The target is a bacterial protein containing a HicB-like antitoxin domain. The site combines strands and loops, rich in polar and aromatic side chains, with a helical face where glutamates surround a hydrophobic patch.

Target sequence: MAKQRKLHVLEYELAVKVNKDPSGGFVAKSLVWKDCYAQGDTIDEVTNEIASVAASLIELYKEEGLTIPLKEKKTSKAIFRIPVYTS

Starting antibody Fv: VH: EVQLVQSGAEVKKPGSSVKVSCKASGGSISNYAVSWVRQAPGQGLEWMGVIIPFFDSIDYAQKFQGRVTITADESTSTAYMELSSLRSEDTAVYYCARTGYGSDLDPFGYWGQGTLVTVSS VL: NFMLTQPHSVSESPGKTVTISCTRSSGRIRASFLQWYQQRPGSAPTTVIYRTSNRPSGVPDRFSGSIDSSSNSASLTISGLKTEDEADYYCQSPSAPGSKYVFGGGTKLTVL

Backbone model:
Amino acid sequence: MAKQRKLHVLEYELAVKVNKDPSGGFVAKSLVWKDCYAQGDTIDEVTNEIASVAASLIELYKEEGLTIPLKEKKTSKAIFRIPVYTS
Amino acid sequence: EVQLVQSGAEVKKPGSSVKVSCKASGGSISNYAVSWVRQAPGQGLEWMGVIIPFFDSIDYAQKFQGRVTITADESTSTAYMELSSLRSEDTAVYYCARTGYGSDLDPFGYWGQGTLVTVSS
Amino acid sequence: NFMLTQPHSVSESPGKTVTISCTRSSGRIRASFLQWYQQRPGSAPTTVIYRTSNRPSGVPDRFSGSIDSSSNSASLTISGLKTEDEADYYCQSPSAPGSKYVFGGGTKLTVL
Repeated sequence: MAKQRKLHVLEYELAVKVNKDPSGGFVAKSLVWKDCYAQGDTIDEVTNEIASVAASLIELYKEEGLTIPLKEKKTSKAIFRIPVYTS
Repeated sequence: EVQLVQSGAEVKKPGSSVKVSCKASGGSISNYAVSWVRQAPGQGLEWMGVIIPFFDSIDYAQKFQGRVTITADESTSTAYMELSSLRSEDTAVYYCARTGYGSDLDPFGYWGQGTLVTVSS
Repeated sequence: NFMLTQPHSVSESPGKTVTISCTRSSGRIRASFLQWYQQRPGSAPTTVIYRTSNRPSGVPDRFSGSIDSSSNSASLTISGLKTEDEADYYCQSPSAPGSKYVFGGGTKLTVL
């Protein structure tokens, strides 16, 4: 059964989905960041692994000057309004 | 233990195409990135491309852009690599590989046994 | 775009220590994204080191890895060499985010 969780990685929130793998164990995937996923034998293991993967990716993206596709957690309670666009 | 089982060796003529399969035993490929890597006789490893089924994402190495097609069939837990317009330089062992710890940390954590493709005139 | 340069071959006697280098040609070598793969003759590669210095389960502790930032290189060190260590060794790192991967040219280790 898939479960969604919010993790805190450095100054960012990381939304993940955790699935049980058919072969046993667990897979965690970021909801939006395609390079950010991990596996583990338990939910705790996979949660720690994907947090570690995310931390490494954040450092890489900062060094390359790339935009990190995550929300910052540190200072605001923001009410987000999702605009509707017509292209 | 994850095992990746590939289709058997093939002998092809120049100008034809080859399609190699890679089945994950006892599990699914939909949860993982799967890459294809080839190795010409006596040569090093050369990355060809990757599919990430969960994100519907496919990337190809520039060298193979236009000749390689990577697909996945999630219902059979099988990834495929098709290389077209074959040349003698495409003679190589073709490997599939699955990530071990995420796409950039150990992208080749598990490997198939390899498939020899021989292109002879 | 960058290259990972390895010596073409190294050799050493059983019981001794060998070090295989992997030098990145441009841009900074990155510890979180540096792997070593072992390929025995006739077999698929297997991971011996990931993230510079971590061993997967089942890899002996005589395999170790490090990075030297001043030379922009990584090293695989194999101590207590055994004849089953005779193999080709490849370093690997991503060239950019988004699944582009670079292998070193490979090093043939001969155990004499």

All structures, and every gain, loss or tie described here, were estimated by computation rather than measured. Residues are numbered sequentially along each chain, not by an antibody scheme. Each step was compared with its parent, the best design up to that point.

Step 1 made the heavy-chain substitution G100T in CDR-H3, where the glycine only grazed target Q39. The variant ranked worse and was dropped. It could not be placed reliably on the target, so no contacts explain the result, although the loop may need glycine's small size or flexibility.

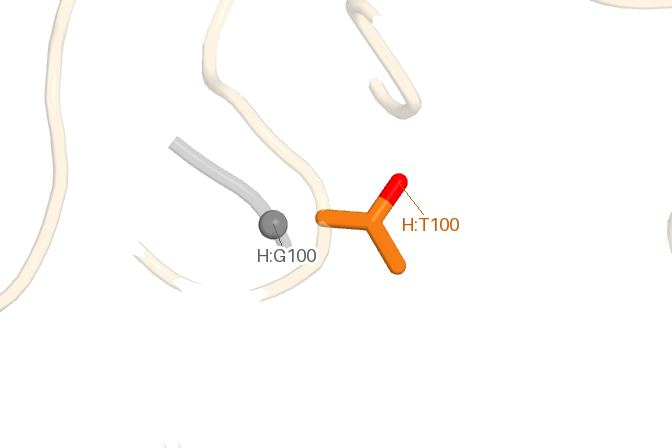
Heavy-chain G100T, with no target residue near enough to draw; close-ups show old side chains in gray, new ones in orange and target residues in blue. In every panel, a dashed line is a polar contact in that particular model; some don't hold up in repeat predictions, and the text doesn't count them.

Step 2 tested heavy-chain Y101R next door, replacing a tyrosine that just brushed target E49. Predicted binding was stronger, and this variant became the parent. The arginine formed a salt bridge with target D41, while its backbone hydrogen-bonded to that of target Q39. A long, positive side chain probably suited these acidic surroundings better than a barely engaged ring.

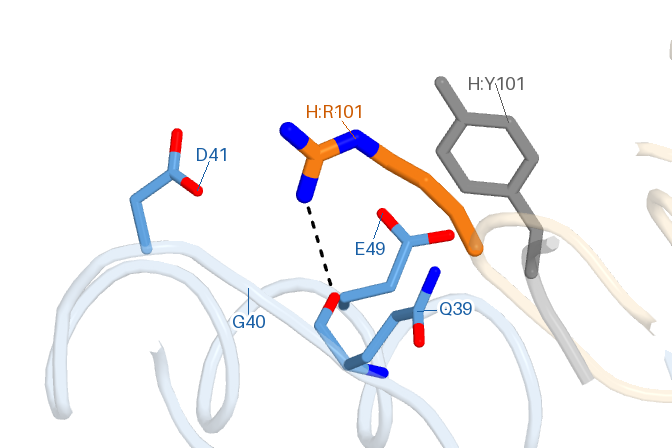
Heavy-chain Y101R with target Q39, G40, D41 and E49.

Step 3 introduced light-chain R30A in CDR-L1. The arginine had lain against target L60 and formed salt bridges with E59 and E63. The modelled interaction got weaker, so the parent stayed. Alanine made no lasting contact, presumably lacking both the reach and the charge to engage the acidic helix.

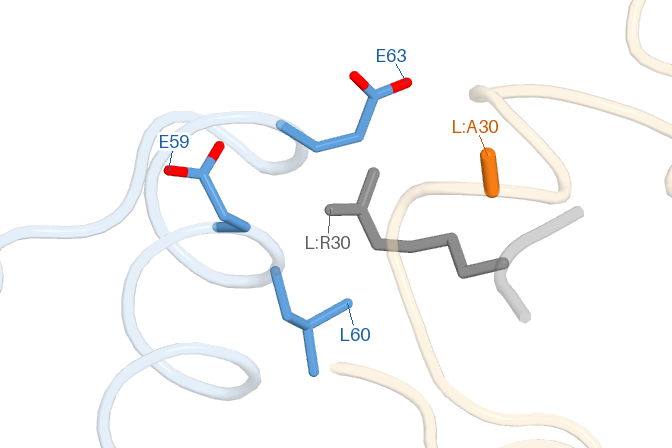
Light-chain R30A with target E59, L60 and E63.

Step 4 combined light-chain S32H and F33S in the same loop. The serine had hydrogen-bonded to target S56, and the phenylalanine had covered S56, L57 and L60. The pair ranked far worse and was discarded. Histidine only skimmed target L60 and E64, and the new serine held no contact. Losing a hydrogen bond and hydrophobic cover together was the likely cause, but their shares could not be separated.

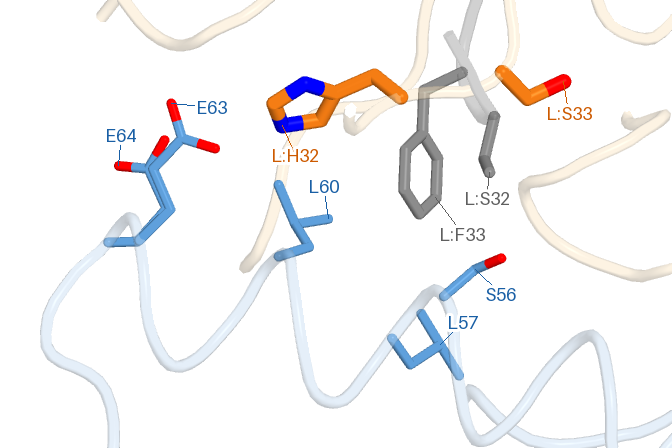
Light-chain S32H and F33S with target S56, L57, L60, E63 and E64.

Step 5 paired heavy-chain F54R in CDR-H2 with light-chain P97K in CDR-L3. The phenylalanine had rested on target K29 and Y37, the proline on target L66. Predicted binding was weaker, and neither substitution was kept. Lysine preserved the L66 contact and added a hydrogen bond to the backbone of target E64, but arginine found no stable partner. The lost aromatic packing may have outweighed that gain, though this step isolated neither change.

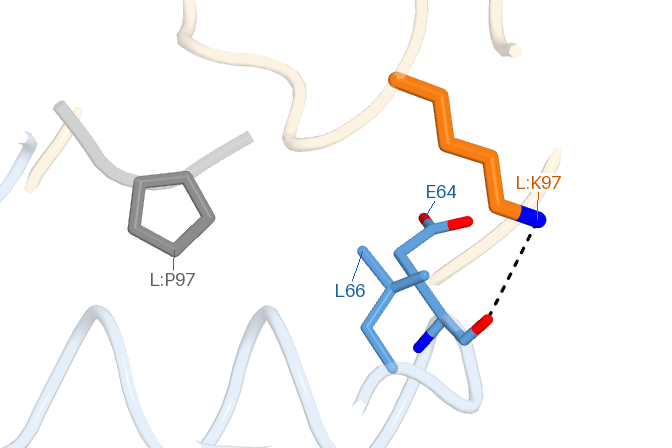
Light-chain P97K with target E64 and L66, the parent overlaid on the new pose.

Step 6 made heavy-chain L105D in CDR-H3, where leucine touched target V53 and S56. The ranking was about the same, and the parent was retained. Aspartate made no persistent contact, while the backbone of light-chain G98 gained a hydrogen bond to target D35. That might have compensated, but other contacts were lost too, leaving the tie without a clear explanation.

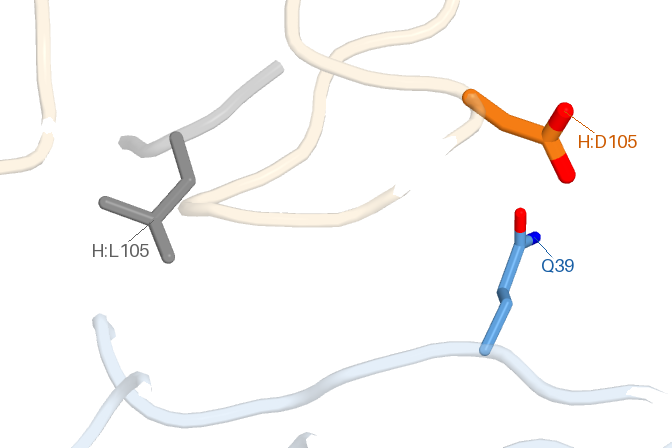
Heavy-chain L105D with target Q39, the parent overlaid on the new pose.

Step 7 turned to CDR-H1 with heavy-chain Y32G. The tyrosine had both packed against and hydrogen-bonded to target D21 and Q39. This variant ranked worse and was set aside. Glycine made only glancing contact with target Y37, the pose shifted, and heavy-chain N31 lost its hydrogen bond to target D21. The tyrosine seemed to help position the antibody on the strands.

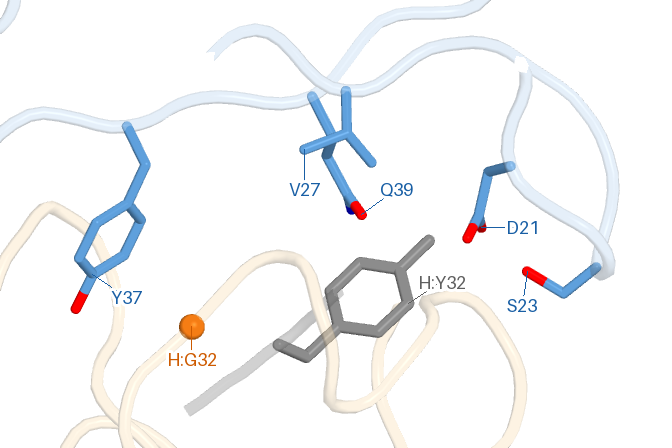
Heavy-chain Y32G with target D21, S23, V27, Y37 and Q39.

Step 8 tried heavy-chain G102I, at a CDR-H3 glycine lying lightly against target Y37, A38, E49 and V53. The modelled interaction weakened, and glycine stayed. Isoleucine merely grazed target Q39 and E49, while heavy-chain I52 and F54 came away from target Y37. The added bulk probably disturbed the fit without supplying useful packing.

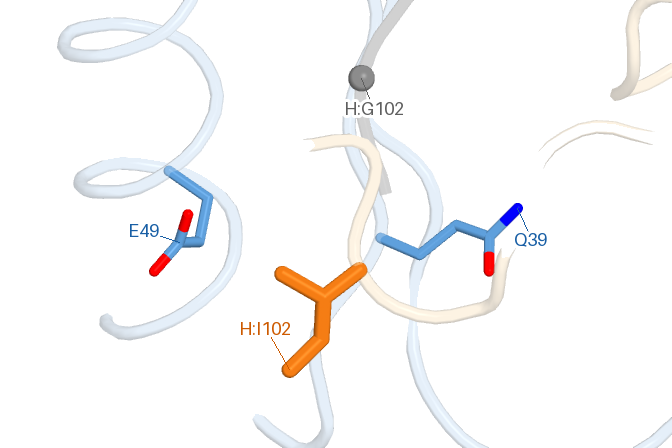
Heavy-chain G102I with target Q39 and E49, the parent overlaid on the new pose.

Step 9 made heavy-chain D104S, also in CDR-H3. The aspartate had no consistent partner in the parent, and in the starting design it had sat near target D35. The variant ranked better and became the parent. Serine hydrogen-bonded to the backbone of target D35 and Y37, and also met Y37 through packing and a backbone-to-backbone bond. Removing a negative charge near D35 plausibly let the loop settle against the strand.

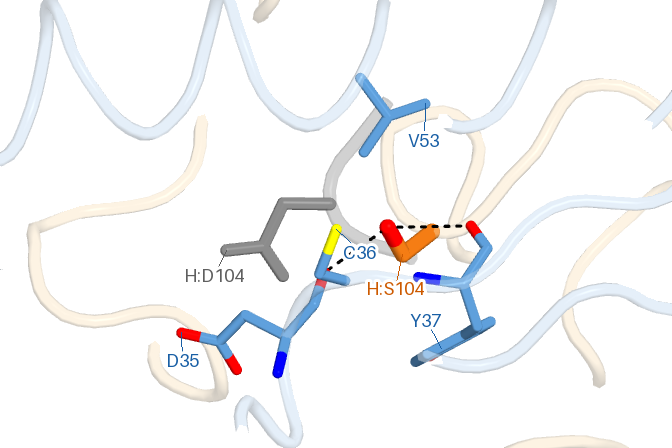
Heavy-chain D104S with target D35, C36, Y37 and V53, the parent overlaid on the new pose.

Step 10 revisited an earlier position with heavy-chain G100A. By now the glycine's backbone hydrogen-bonded to target Q39. Predicted binding was weaker, so the substitution was dropped. Alanine lost that bond and scarcely touched Q39. Together with the threonine result, this suggested a tight space or a backbone shape that favored glycine.

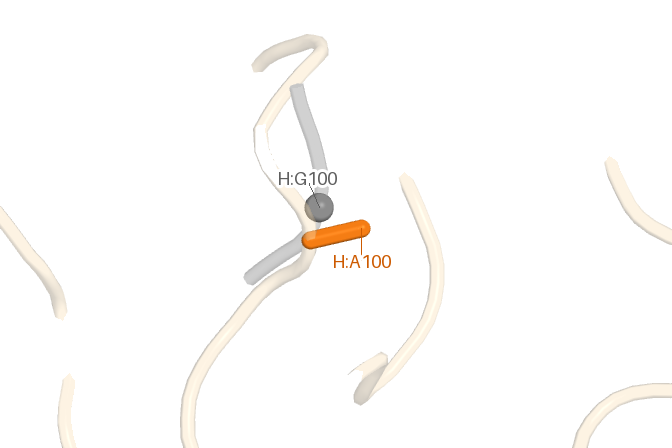
Heavy-chain G100A, with no target residue near enough to draw.

Step 11 joined heavy-chain F54Y with light-chain A96Y in CDR-L3. The phenylalanine had contacted target K29 and Y37, the alanine target E64. Predicted binding was essentially unchanged, and the parent stood. The heavy-chain tyrosine touched target K17 and K29 but left Y37, while the light-chain tyrosine spread over target D35, L57, L60 and Y61. A loss and a gain may have cancelled, or both substitutions may have been neutral.

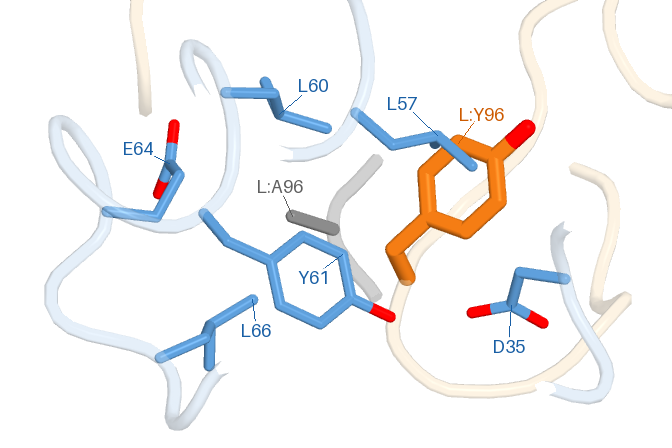
Light-chain A96Y with target D35, L57, L60, Y61, E64 and L66.

Step 12 tested heavy-chain F54R alone, again removing the ring from target K29 and Y37. The modelled interaction got far weaker, and phenylalanine was retained. Arginine only brushed target P22, and across the interface light-chain S32 and F33 lost contacts with target S56 and L57, respectively. A positive charge was probably a poor replacement for a ring lying against a lysine. This also made F54R a plausible cause of the loss in step 5.

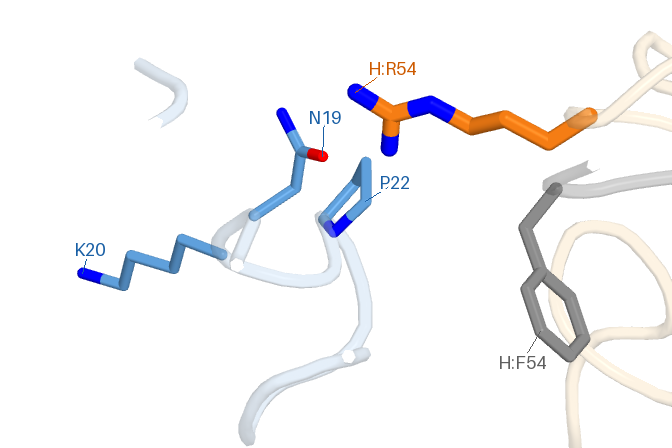
Heavy-chain F54R with target N19, K20 and P22, the parent overlaid on the new pose.

Step 13, heavy-chain L105A, shortened the leucine that leaned on target V53. It ranked worse and was not kept. Alanine made no regular contact, and heavy-chain S103 and S104 lost contacts with target A38 and D35. Leucine may have helped seat the loop in this parent, which carried heavy-chain D104S, but the contacts did not establish why aspartate had been tolerated earlier.

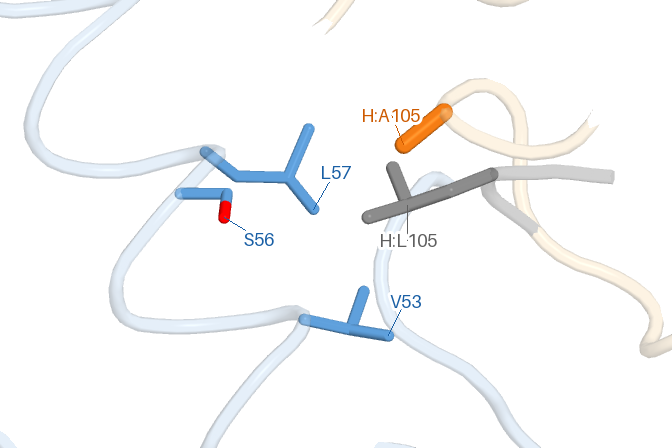
Heavy-chain L105A with target V53, S56 and L57.

Step 14 combined light-chain F33R and P97R. The phenylalanine had covered target S56, L57 and L60, and the proline had touched target Y61 and L66. Predicted binding was stronger, and both substitutions passed into the new parent. Light-chain R33 still lay against target L60, hydrogen-bonded to the S56 backbone and formed salt bridges with E59 and E63. Light-chain R97 kept contact with target L66 and engaged E64 through a salt bridge and a hydrogen bond to its backbone. Arginine likely suited this surface because its stem can pack while its tip pairs with glutamates, although neither substitution was tested alone.

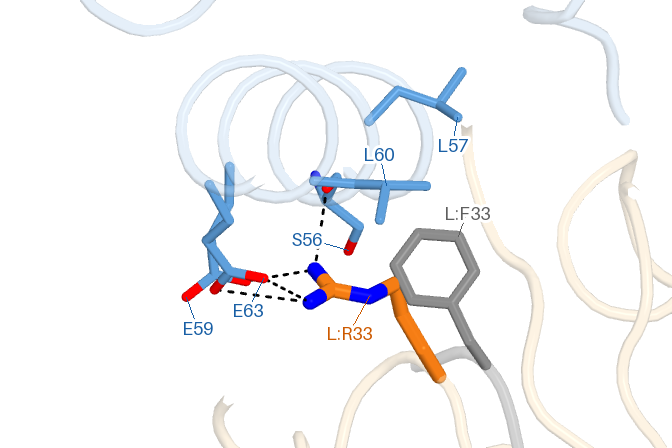
Light-chain F33R with target S56, L57, E59, L60 and E63.

Step 15 made heavy-chain S104I, replacing the serine bonded to the backbone of target D35 and Y37. The variant ranked worse, so serine remained. Isoleucine packed against target D35 and L57 but made none of those hydrogen bonds, suggesting that a close polar fit mattered more here than hydrophobic bulk.

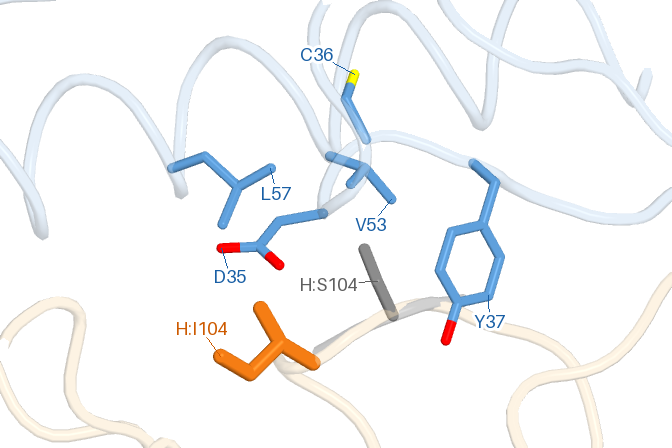
Heavy-chain S104I with target D35, C36, Y37, V53 and L57.

The best design overall came from step 14 and carried heavy-chain Y101R and D104S with light-chain F33R and P97R. It ranked far better than the start, and its interface was predicted with moderate confidence.

Final sequence: VH: EVQLVQSGAEVKKPGSSVKVSCKASGGSISNYAVSWVRQAPGQGLEWMGVIIPFFDSIDYAQKFQGRVTITADESTSTAYMELSSLRSEDTAVYYCARTGRGSSLDPFGYWGQGTLVTVSS VL: NFMLTQPHSVSESPGKTVTISCTRSSGRIRASRLQWYQQRPGSAPTTVIYRTSNRPSGVPDRFSGSIDSSSNSASLTISGLKTEDEADYYCQSPSARGSKYVFGGGTKLTVL

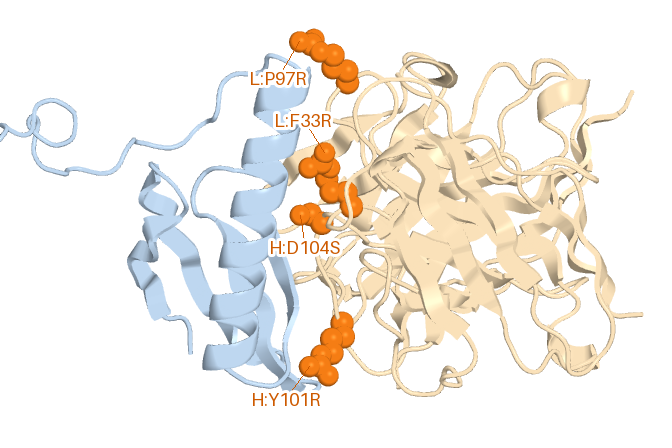
The final complex, with the target pale blue, the binder pale orange and side chains that differ from the start as orange spheres.

Against this target, the predictions favor positive side chains facing the acidic patches: heavy-chain R101 near target D41 and E45, light-chain R30 near target E59 and E63, and the light-chain pair R33 and R97 along target E59, E63 and E64. On the strands they favor aromatic rings, with heavy-chain Y32 against target D21 and Q39 and heavy-chain F54 against target K29 and Y37. In heavy-chain CDR-H3 they favor glycines at 100 and 102, a small hydrogen-bonding residue at 104 and, less certainly, leucine at 105 over target V53.

They disfavor added bulk at those glycines, aspartate or isoleucine at heavy-chain 104, and stripping the light-chain CDR-L1 side chains that grip the helix. Positive charge is also no general remedy: it is predicted to help where it meets an acidic partner, but to cost heavily at heavy-chain 54, beside a target lysine.